Client: The target is a response regulator from Agriterribacter, possibly a single domain of it: MTGKKIFILDDDRDILDSMRMVLEFKGYTIHTSASVENLKHISEKDPDLLLIDLWMSGVDGSDICRQLKNNTQTRHIPVVIISANANIKELSLNCKADGYLSKPFEIDELLSTVQRYTSNT

The starting binder is a nanobody: QVQLVESGGGLVQAGGSLRLSCAASGSVSSVALMGWYRQAPGKQRELVATIIADWLPNYADSVKGRFTISRDNAKNTVYLQMNSLKPEDTAVYYCRHSTVIRREPYEYWGQGTQVTVSS

The predicted pose of the binder on its target:
């Protein structure tokens, strides 16, 4: 699990700080952003996993996922969408996300999800 | 509240070009999804091209290589350059703006602009 790079896109600073602290403790390298603008050049950064919150201010995370999965330079990057929406499974399939994480989630659920999608990249 | 004004539609010969514009006003975000959908008579409205911010586009397979979407964030305007037009591109083209405000999704549509491609 060490050395894997995770990029987290969520505009809730408390959630970002909590996830960063937990994941960094486990040896992941974490980059966080509150804006889709920081995904520009993501293919060059080539993270092992993207965590995308669906309902960030300004843009729907499912739209971001869909755009990334339709781009040949980014479609290989695993994407897990995060939401409190009861329909998150259907939304995940519709935007071709690799997985989803329902809010609220426990620390163990976050860790197992991240491990699942970083061990096969 | 977002208002969308489309322009640039018209009649063109097959093989020709048109440039559509959609100016957005109101509570517009520079990172919101904007783009174009089209609806031909008797058919469902379908995605043509969308862009997030000014750099993350998506195209329908039927228009890849022929159409180019771009966005001018200073003017809150999205453009669709349509080249090598075919009769099957004939449709009403609608601008769409999709955003999230206070954790709720919102979408807005323009009134549409007619594109007619004659053989």
């Amino acid at each position: 699990m060490t050395g894997k790079k995770i990029f987290i896109l969520d505009d809730d600073r408390d959630i970002l700080d909590s996830m960063r602290m937990v994941l960094e403790f486990k040896g992941y390298t974490i980059h966080t952003s509150a804006s889709v603008e920081n995904l520009k050049h993501i293919s060059e950064k080539d993270p092992d996993l993207l965590l995308i919150d669906l309902w960030m201010s300004g843009v729907d995370g499912s739209d971001i996922c869909r755009q990334l999965k339709n781009n040949t330079q980014t479609r290989h990057i695993p994407v897990v969408i995060i939401s409190a929406n009861a329909n998150i499974k259907e939304l995940s399939l519709n935007c071709k996300a690799d997985g989803y994480l329902s809010k609220p989630f426990e620390i163990d659920e976050l860790l197992s999800t991240v491990q699942r999608y970083t061990s096969n990249t | 509240q977002v208002q969308l004004v489309e322009s640039g539609g018209g009649l063109v010969q097959a093989g020709g070009s048109l440039r559509l514009s959609c100016a957005a006003s109101g509570s517009v975000s520079s990172v919101a999804l904007m783009g174009w959908y089209r609806q031909a008579p008797g058919k469902q409205r379908e995605l043509v091209a969308t862009i997030i911010a000014d750099w993350l586009p998506n195209y329908a397979d039927s228009v890849k290589g022929r159409f180019t979407i771009s966005r001018d964030n200073a003017k809150n305007t999205v453009y669709l350059q349509m080249n090598s037009l075919k009769p099957e591109d004939t449709a009403v083209y609608y601008c769409r703006h999709s955003t999230v405000i206070r954790r709720e999704p919102y979408e807005y549509w323009g009134q549409g602009t007619q594109v007619t491609v004659s053989s």

Where do they meet?

Consultant: Mainly on the target's helical stretches at Val36 to Lys40 and Asp63 to Asn70, and its loop from Leu54 to Asp60. The binder's CDR2 covers the helices, CDR3 follows the loop, and CDR1 touches both. Numbering is sequential along each chain, with no antibody scheme. All structures, gains, losses and ties here are computed estimates, not measurements.

Client: In the first trial, does mutating asparagine 58 to leucine and threonine 99 to isoleucine impair binding?

Consultant: No; predicted binding is left intact. The binder gives up hydrogen bonds to target Gln67, Asn70 and Gly58, but the new side chains rest against those residues, and Leu58 also reaches target Arg66. Packing may offset the lost bonds. The starting design remains our reference, the best so far.

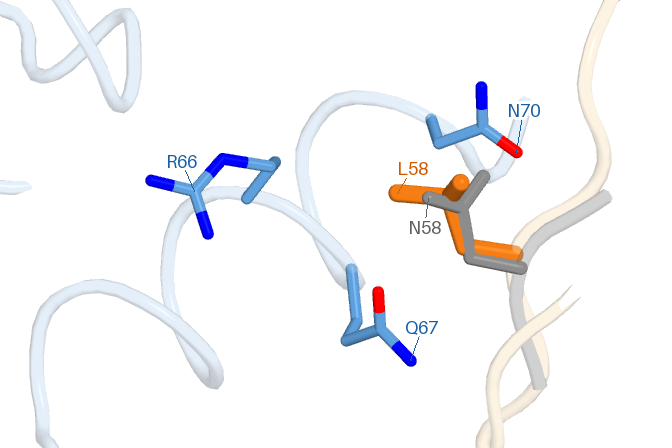
Asparagine 58 to leucine beside target Arg66, Gln67 and Asn70, with the old side chain gray, the new orange and target residues blue. Only one of the repeated predictions is pictured each time, with dashes for its possible hydrogen bonds; only those that persist from model to model count as bonds in the text.

Client: Does isoleucine 52 to threonine leave binding intact?

Consultant: No, it severely impairs predicted binding. Binder Ile52 in CDR2 nestles among target Val36, Val59, Asp63, Ile64 and Gln67, whereas the variant cannot be placed reliably. Threonine is probably too small and polar for this largely hydrophobic patch.

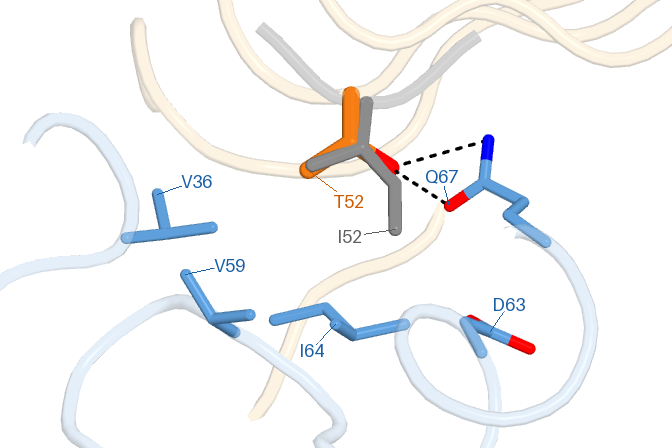
Isoleucine 52 to threonine among target Val36, Val59, Asp63, Ile64 and Gln67.

Client: Were the binder to carry proline 57 to valine, how would it fare?

Consultant: Likely worse than the reference. Either residue only grazes target Gln67, but neighbouring CDR2 residues lose contacts with target Glu37, Leu68 and Gln67. Proline's rigid ring may hold the loop in shape.

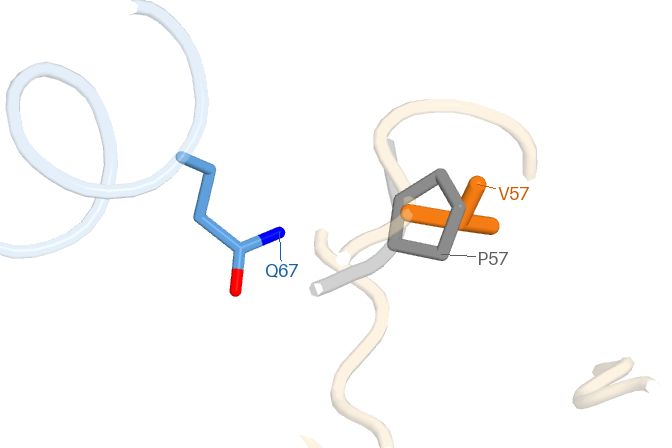
Proline 57 to valine near target Gln67.

Client: Describe the expected binding consequence of aspartate 54 to glycine.

Consultant: Decline. Binder Asp54 lies near the similarly negative target Glu37, and glycine makes no lasting contact. Removing a repulsion should help, so the contacts don't explain this; perhaps glycine loosens CDR2.

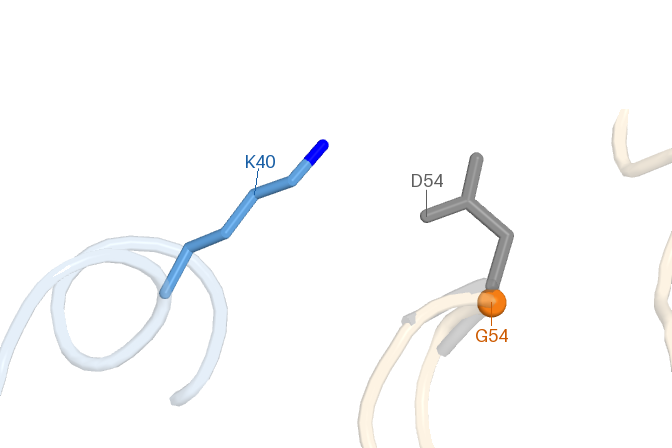
Aspartate 54 to glycine near target Lys40.

Client: Is it correct that isoleucine 52 to proline with arginine 103 to asparagine outperforms the reference?

Consultant: Incorrect; it is predicted to fall far short. No dependable pose emerges. The mutations remove both Ile52's packing and the salt bridges from Arg103, in CDR3, to target Asp11, Asp12 and Asp53. Losing Ile52 could suffice, given the threonine result, but this trial cannot separate the two.

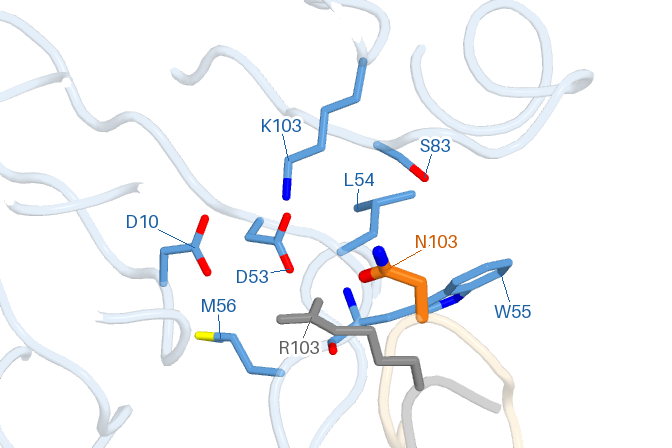
Arginine 103 to asparagine, overlaid on the earlier pose, near target Asp53, Trp55 and Lys103.

Client: Characterise the outcome of leucine 33 to lysine with arginine 103 to leucine.

Consultant: Impaired binding, as modelled. In CDR1, Lys33 keeps leucine's contact with target Asp63 and adds a salt bridge, but approaches the positive target Arg66. Binder Leu103 exchanges arginine's salt bridges for packing against target Trp55, and CDR2 loses hydrogen bonds to target Glu37 and Gln67. Neither mutation can be blamed alone.

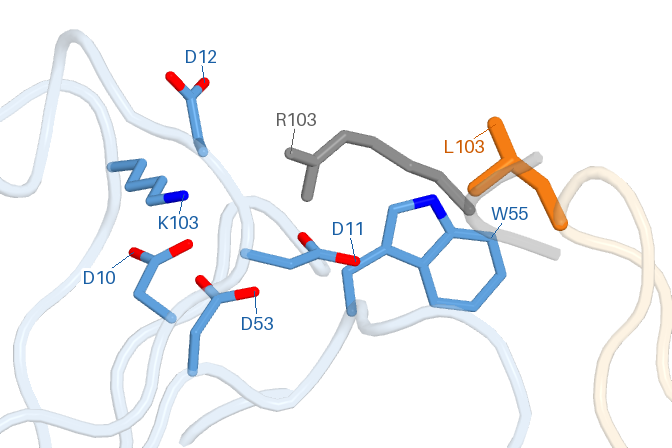
Arginine 103 to leucine near target Asp11, Asp12, Asp53 and Trp55.

Client: Does arginine 103 to phenylalanine alone impair binding?

Consultant: No; predicted binding stays about the same. Phenylalanine loses the salt bridges and leans on target Trp55, while repulsion from target Lys103 disappears. Either those bridges contribute little or the exchange compensates for them. The reference keeps arginine.

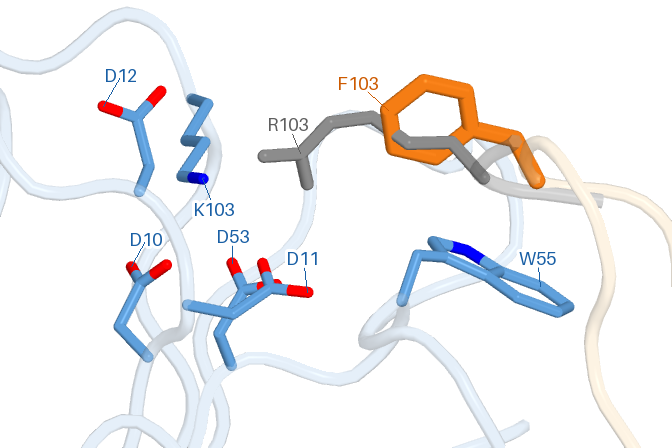
Arginine 103 to phenylalanine near target Asp11, Asp12, Asp53, Trp55 and Lys103.

Client: Does valine 100 to glutamine leave binding intact?

Consultant: Yes, and it is predicted to improve it. Like valine, this CDR3 glutamine pairs its backbone with target Gly58 and lies against target Trp55, Val59 and Asp60. It adds hydrogen bonds to the backbone of target Leu54 and Met56, suggesting that its amide satisfies exposed polar groups on the loop. Elsewhere, binder Asp54 gains a salt bridge to target Lys40, while binder Trp55 loses target Glu37 and binder Arg103 loses its bridge to target Asp12. This becomes the reference.

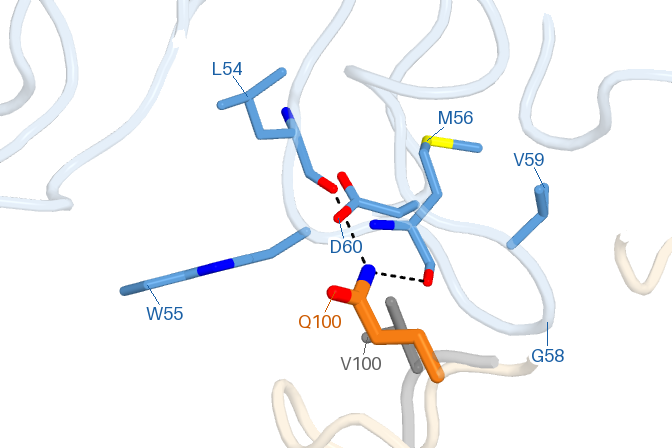
Valine 100 to glutamine along the target loop, including Leu54, Met56 and Gly58.

Client: How would the binder fare with its tryptophan 55 mutated to aspartate?

Consultant: Likely far worse than the reference. The CDR2 tryptophan covers target Val36, Leu39 and Lys40, and with aspartate the binder finds no convincing placement. A small charged group presumably cannot replace that broad nonpolar surface.

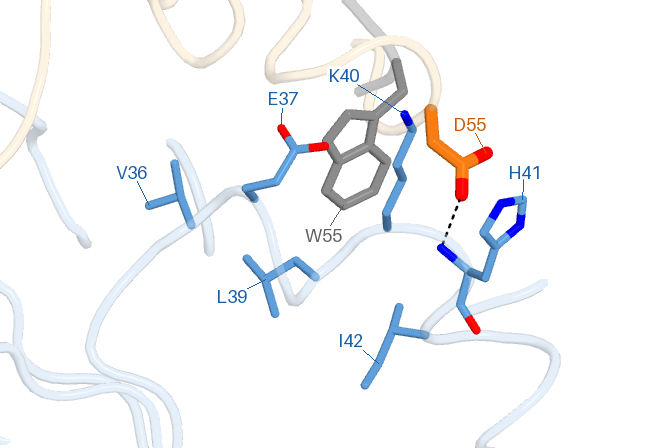
Tryptophan 55 to aspartate near target Val36, Glu37, Leu39 and Lys40.

Client: Is it correct that leucine 56 to tyrosine with arginine 103 to alanine outperforms the reference?

Consultant: Incorrect; predicted binding drops sharply. In the reference, binder Leu56 fits against target Gln67 and Leu68, with a backbone hydrogen bond to the former, and binder Arg103 now simply rests on target Trp55. The variant's pose is uncertain. Tyrosine may crowd the helix, though alanine could contribute too.

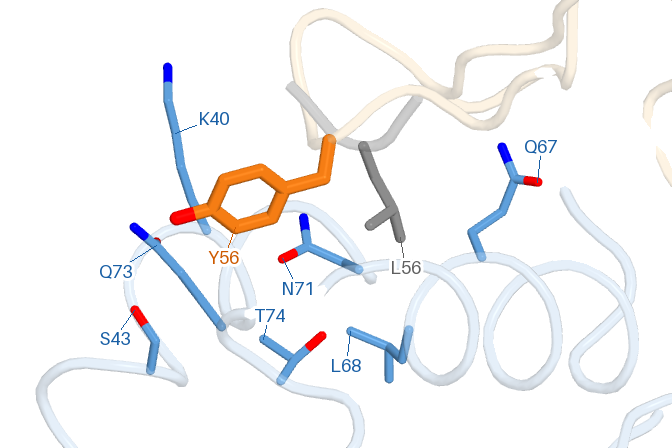
Leucine 56 to tyrosine, overlaid on the earlier pose, near target Lys40, Gln67 and Leu68.

Client: Characterise the outcome of valine 31 to phenylalanine with threonine 99 to isoleucine.

Consultant: Weaker predicted binding. In CDR1, Phe31 retains valine's contacts with target Val36 and Glu37 but loses target Gly58. Binder Ile99 touches that glycine without threonine's hydrogen bond to its backbone. Together they may loosen the hold on the target loop.

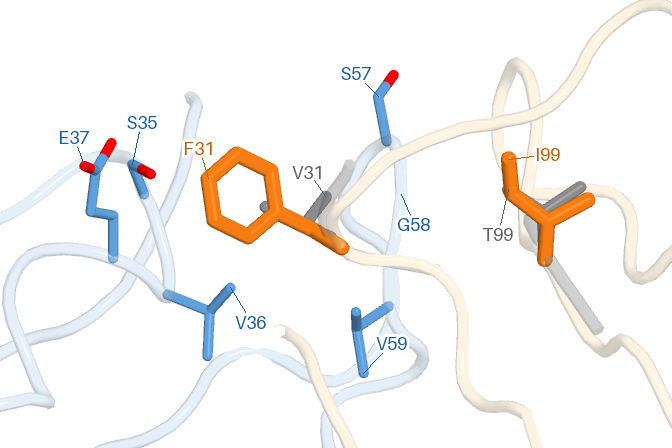
Valine 31 to phenylalanine and threonine 99 to isoleucine near target Val36, Glu37 and Gly58.

Client: Does tryptophan 55 to phenylalanine with asparagine 58 to tyrosine impair binding?

Consultant: No, it improves computed binding. Binder Phe55 stays on target Leu39 and Lys40, touching Glu37 in place of Val36. Binder Tyr58 drops asparagine's hydrogen bonds and spreads across target Arg66, Gln67 and Asn70, while binder Tyr59 gains a backbone hydrogen bond to that Asn70. Rings plausibly suit these helical faces, although the credit cannot be divided. Both mutations enter the reference.

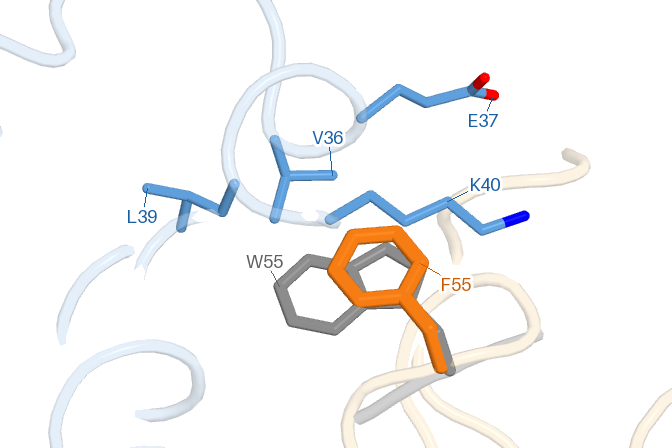
Tryptophan 55 to phenylalanine beside target Val36, Glu37, Leu39 and Lys40.

Client: Does tyrosine 58 to tryptophan with glutamine 100 to leucine leave binding intact?

Consultant: No, it is expected to impair it. Tryptophan touches the same target residues as tyrosine. Leucine still lies along the target loop but loses the hydrogen bonds to Leu54, Met56 and Gly58 there, and binder Leu33 leaves target Asp63. That fits a preference for glutamine at position 100, without clearing the tryptophan.

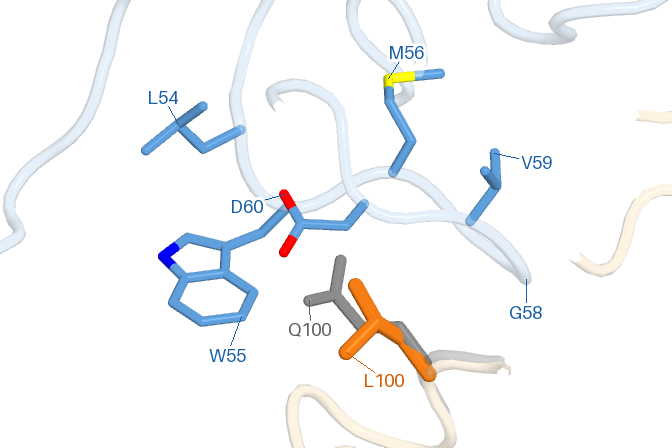
Glutamine 100 to leucine beside target Leu54, Trp55, Met56 and Gly58.

Client: Were the binder to carry aspartate 54 to glutamate and leucine 56 to phenylalanine, how would it fare?

Consultant: Likely much worse than the reference. Glutamate loses aspartate's salt bridge to target Lys40. Phenylalanine keeps leucine's contacts and even adds target Leu39, so the size of the drop is not well explained. The larger side chains may strain CDR2's fit.

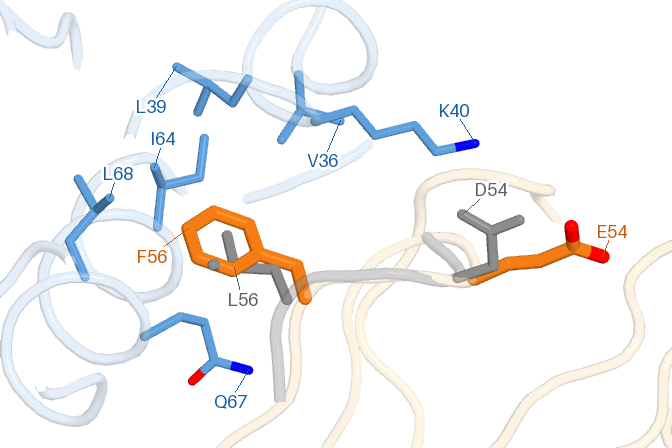
Leucine 56 to phenylalanine and aspartate 54 to glutamate near target Leu39, Lys40, Gln67 and Leu68.

Client: What is the predicted consequence of valine 31 to tyrosine with tyrosine 58 to glutamine?

Consultant: Decline, and a large one. Binder Tyr31 gains a hydrogen bond to target Ser35 but loses target Gly58, and target Val36 now meets binder Phe55 instead of Ile52. Binder Gln58 keeps tyrosine's partners, with less surface to offer. Bulk at 31, the missing ring at 58, or both could be responsible.

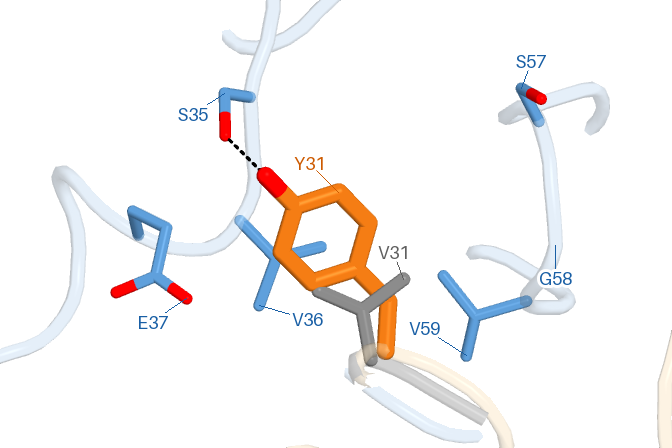
Valine 31 to tyrosine near target Ser35, Val36, Glu37 and Gly58.

Client: Is it correct that leucine 33 to asparagine outperforms the reference?

Consultant: Incorrect; modelled performance is on par. Leucine's packing against target Asp63 gives way to hydrogen bonds with target Asp63 and Gln67, while binder Thr50 loses its own bond to that glutamine. It looks like an even trade, and leucine stays.

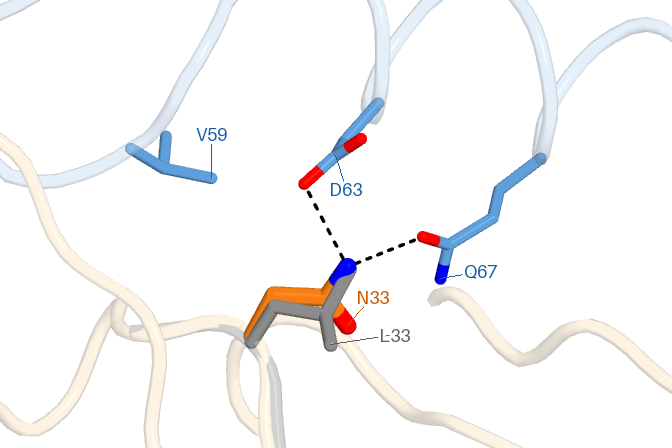
Leucine 33 to asparagine near target Val59, Asp63 and Gln67.

Client: Characterise the outcome of tyrosine 59 to arginine.

Consultant: Essentially unchanged predicted binding. Either residue bonds to target Asn70 through the binder's backbone, which probably explains why the swap matters little. Tyrosine is retained.

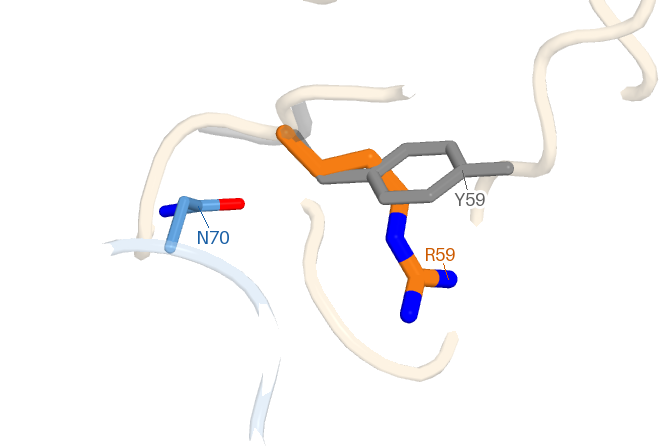
Tyrosine 59 to arginine beside target Asn70.

Client: Does alanine 32 to serine with serine 98 to lysine impair binding?

Consultant: No, the prediction improves. Binder residue 32 only brushes target Gly58, before and after. In CDR3, Ser98 also hardly reaches that glycine, whereas Lys98 forms a salt bridge with target Asp63. The charge pair is a plausible cause, but neither mutation is tested alone. Both are carried forward.

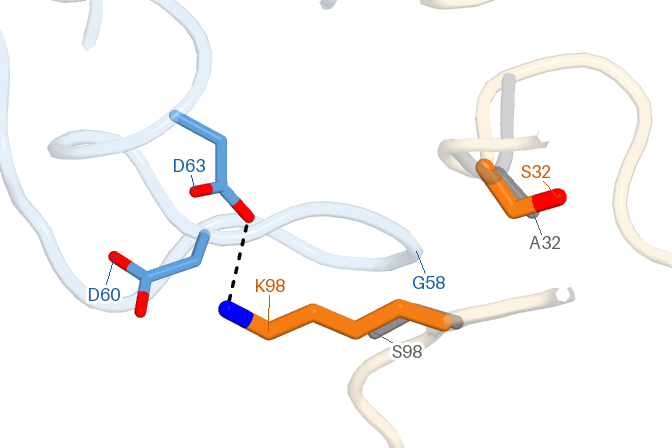
Serine 98 to lysine and alanine 32 to serine near target Gly58, Asp60 and Asp63.

Client: Which design is best overall?

Consultant: The one combining alanine 32 to serine, tryptophan 55 to phenylalanine, asparagine 58 to tyrosine, serine 98 to lysine and valine 100 to glutamine. It is predicted to bind far better than the start, with a confidently modelled interface.

Its sequence is: QVQLVESGGGLVQAGGSLRLSCAASGSVSSVSLMGWYRQAPGKQRELVATIIADFLPYYADSVKGRFTISRDNAKNTVYLQMNSLKPEDTAVYYCRHKTQIRREPYEYWGQGTQVTVSS

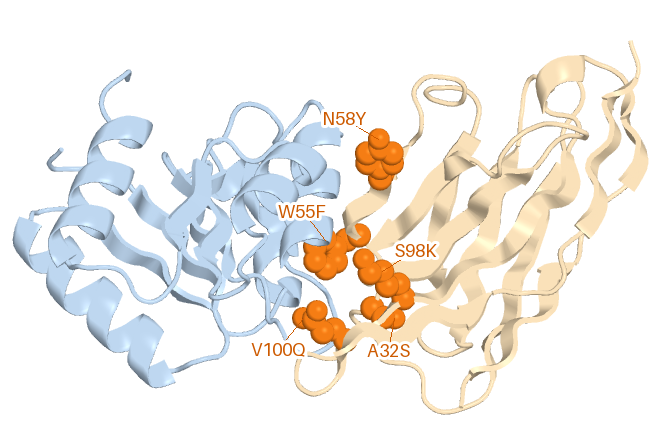
The final complex, with the target pale blue, the binder pale orange and side chains that differ from the start as orange spheres.

Client: So what does this target want from a binder?

Consultant: Against the target's helices, the predictions favor a largely hydrophobic CDR2: Ile52 in the patch around target Val36, Val59 and Ile64, Leu56 against target Gln67, and the aromatic pair Phe55 and Tyr58, with Asp54 and Pro57 retained.

Along the target's loop they favor hydrogen bonds to the backbone, most clearly from binder Gln100. They also favor binder Lys98 facing target Asp63, at least in company with binder Ser32. Binder positions 33, 59 and 103 look more forgiving, accepting asparagine, arginine and phenylalanine respectively.

They argue against threonine at 52, aspartate at 55, glycine at 54 and valine at 57 in the binder. Aromatic bulk at 31 or 56 also looks unfavorable, even where it adds a contact, although that evidence comes only from paired mutations.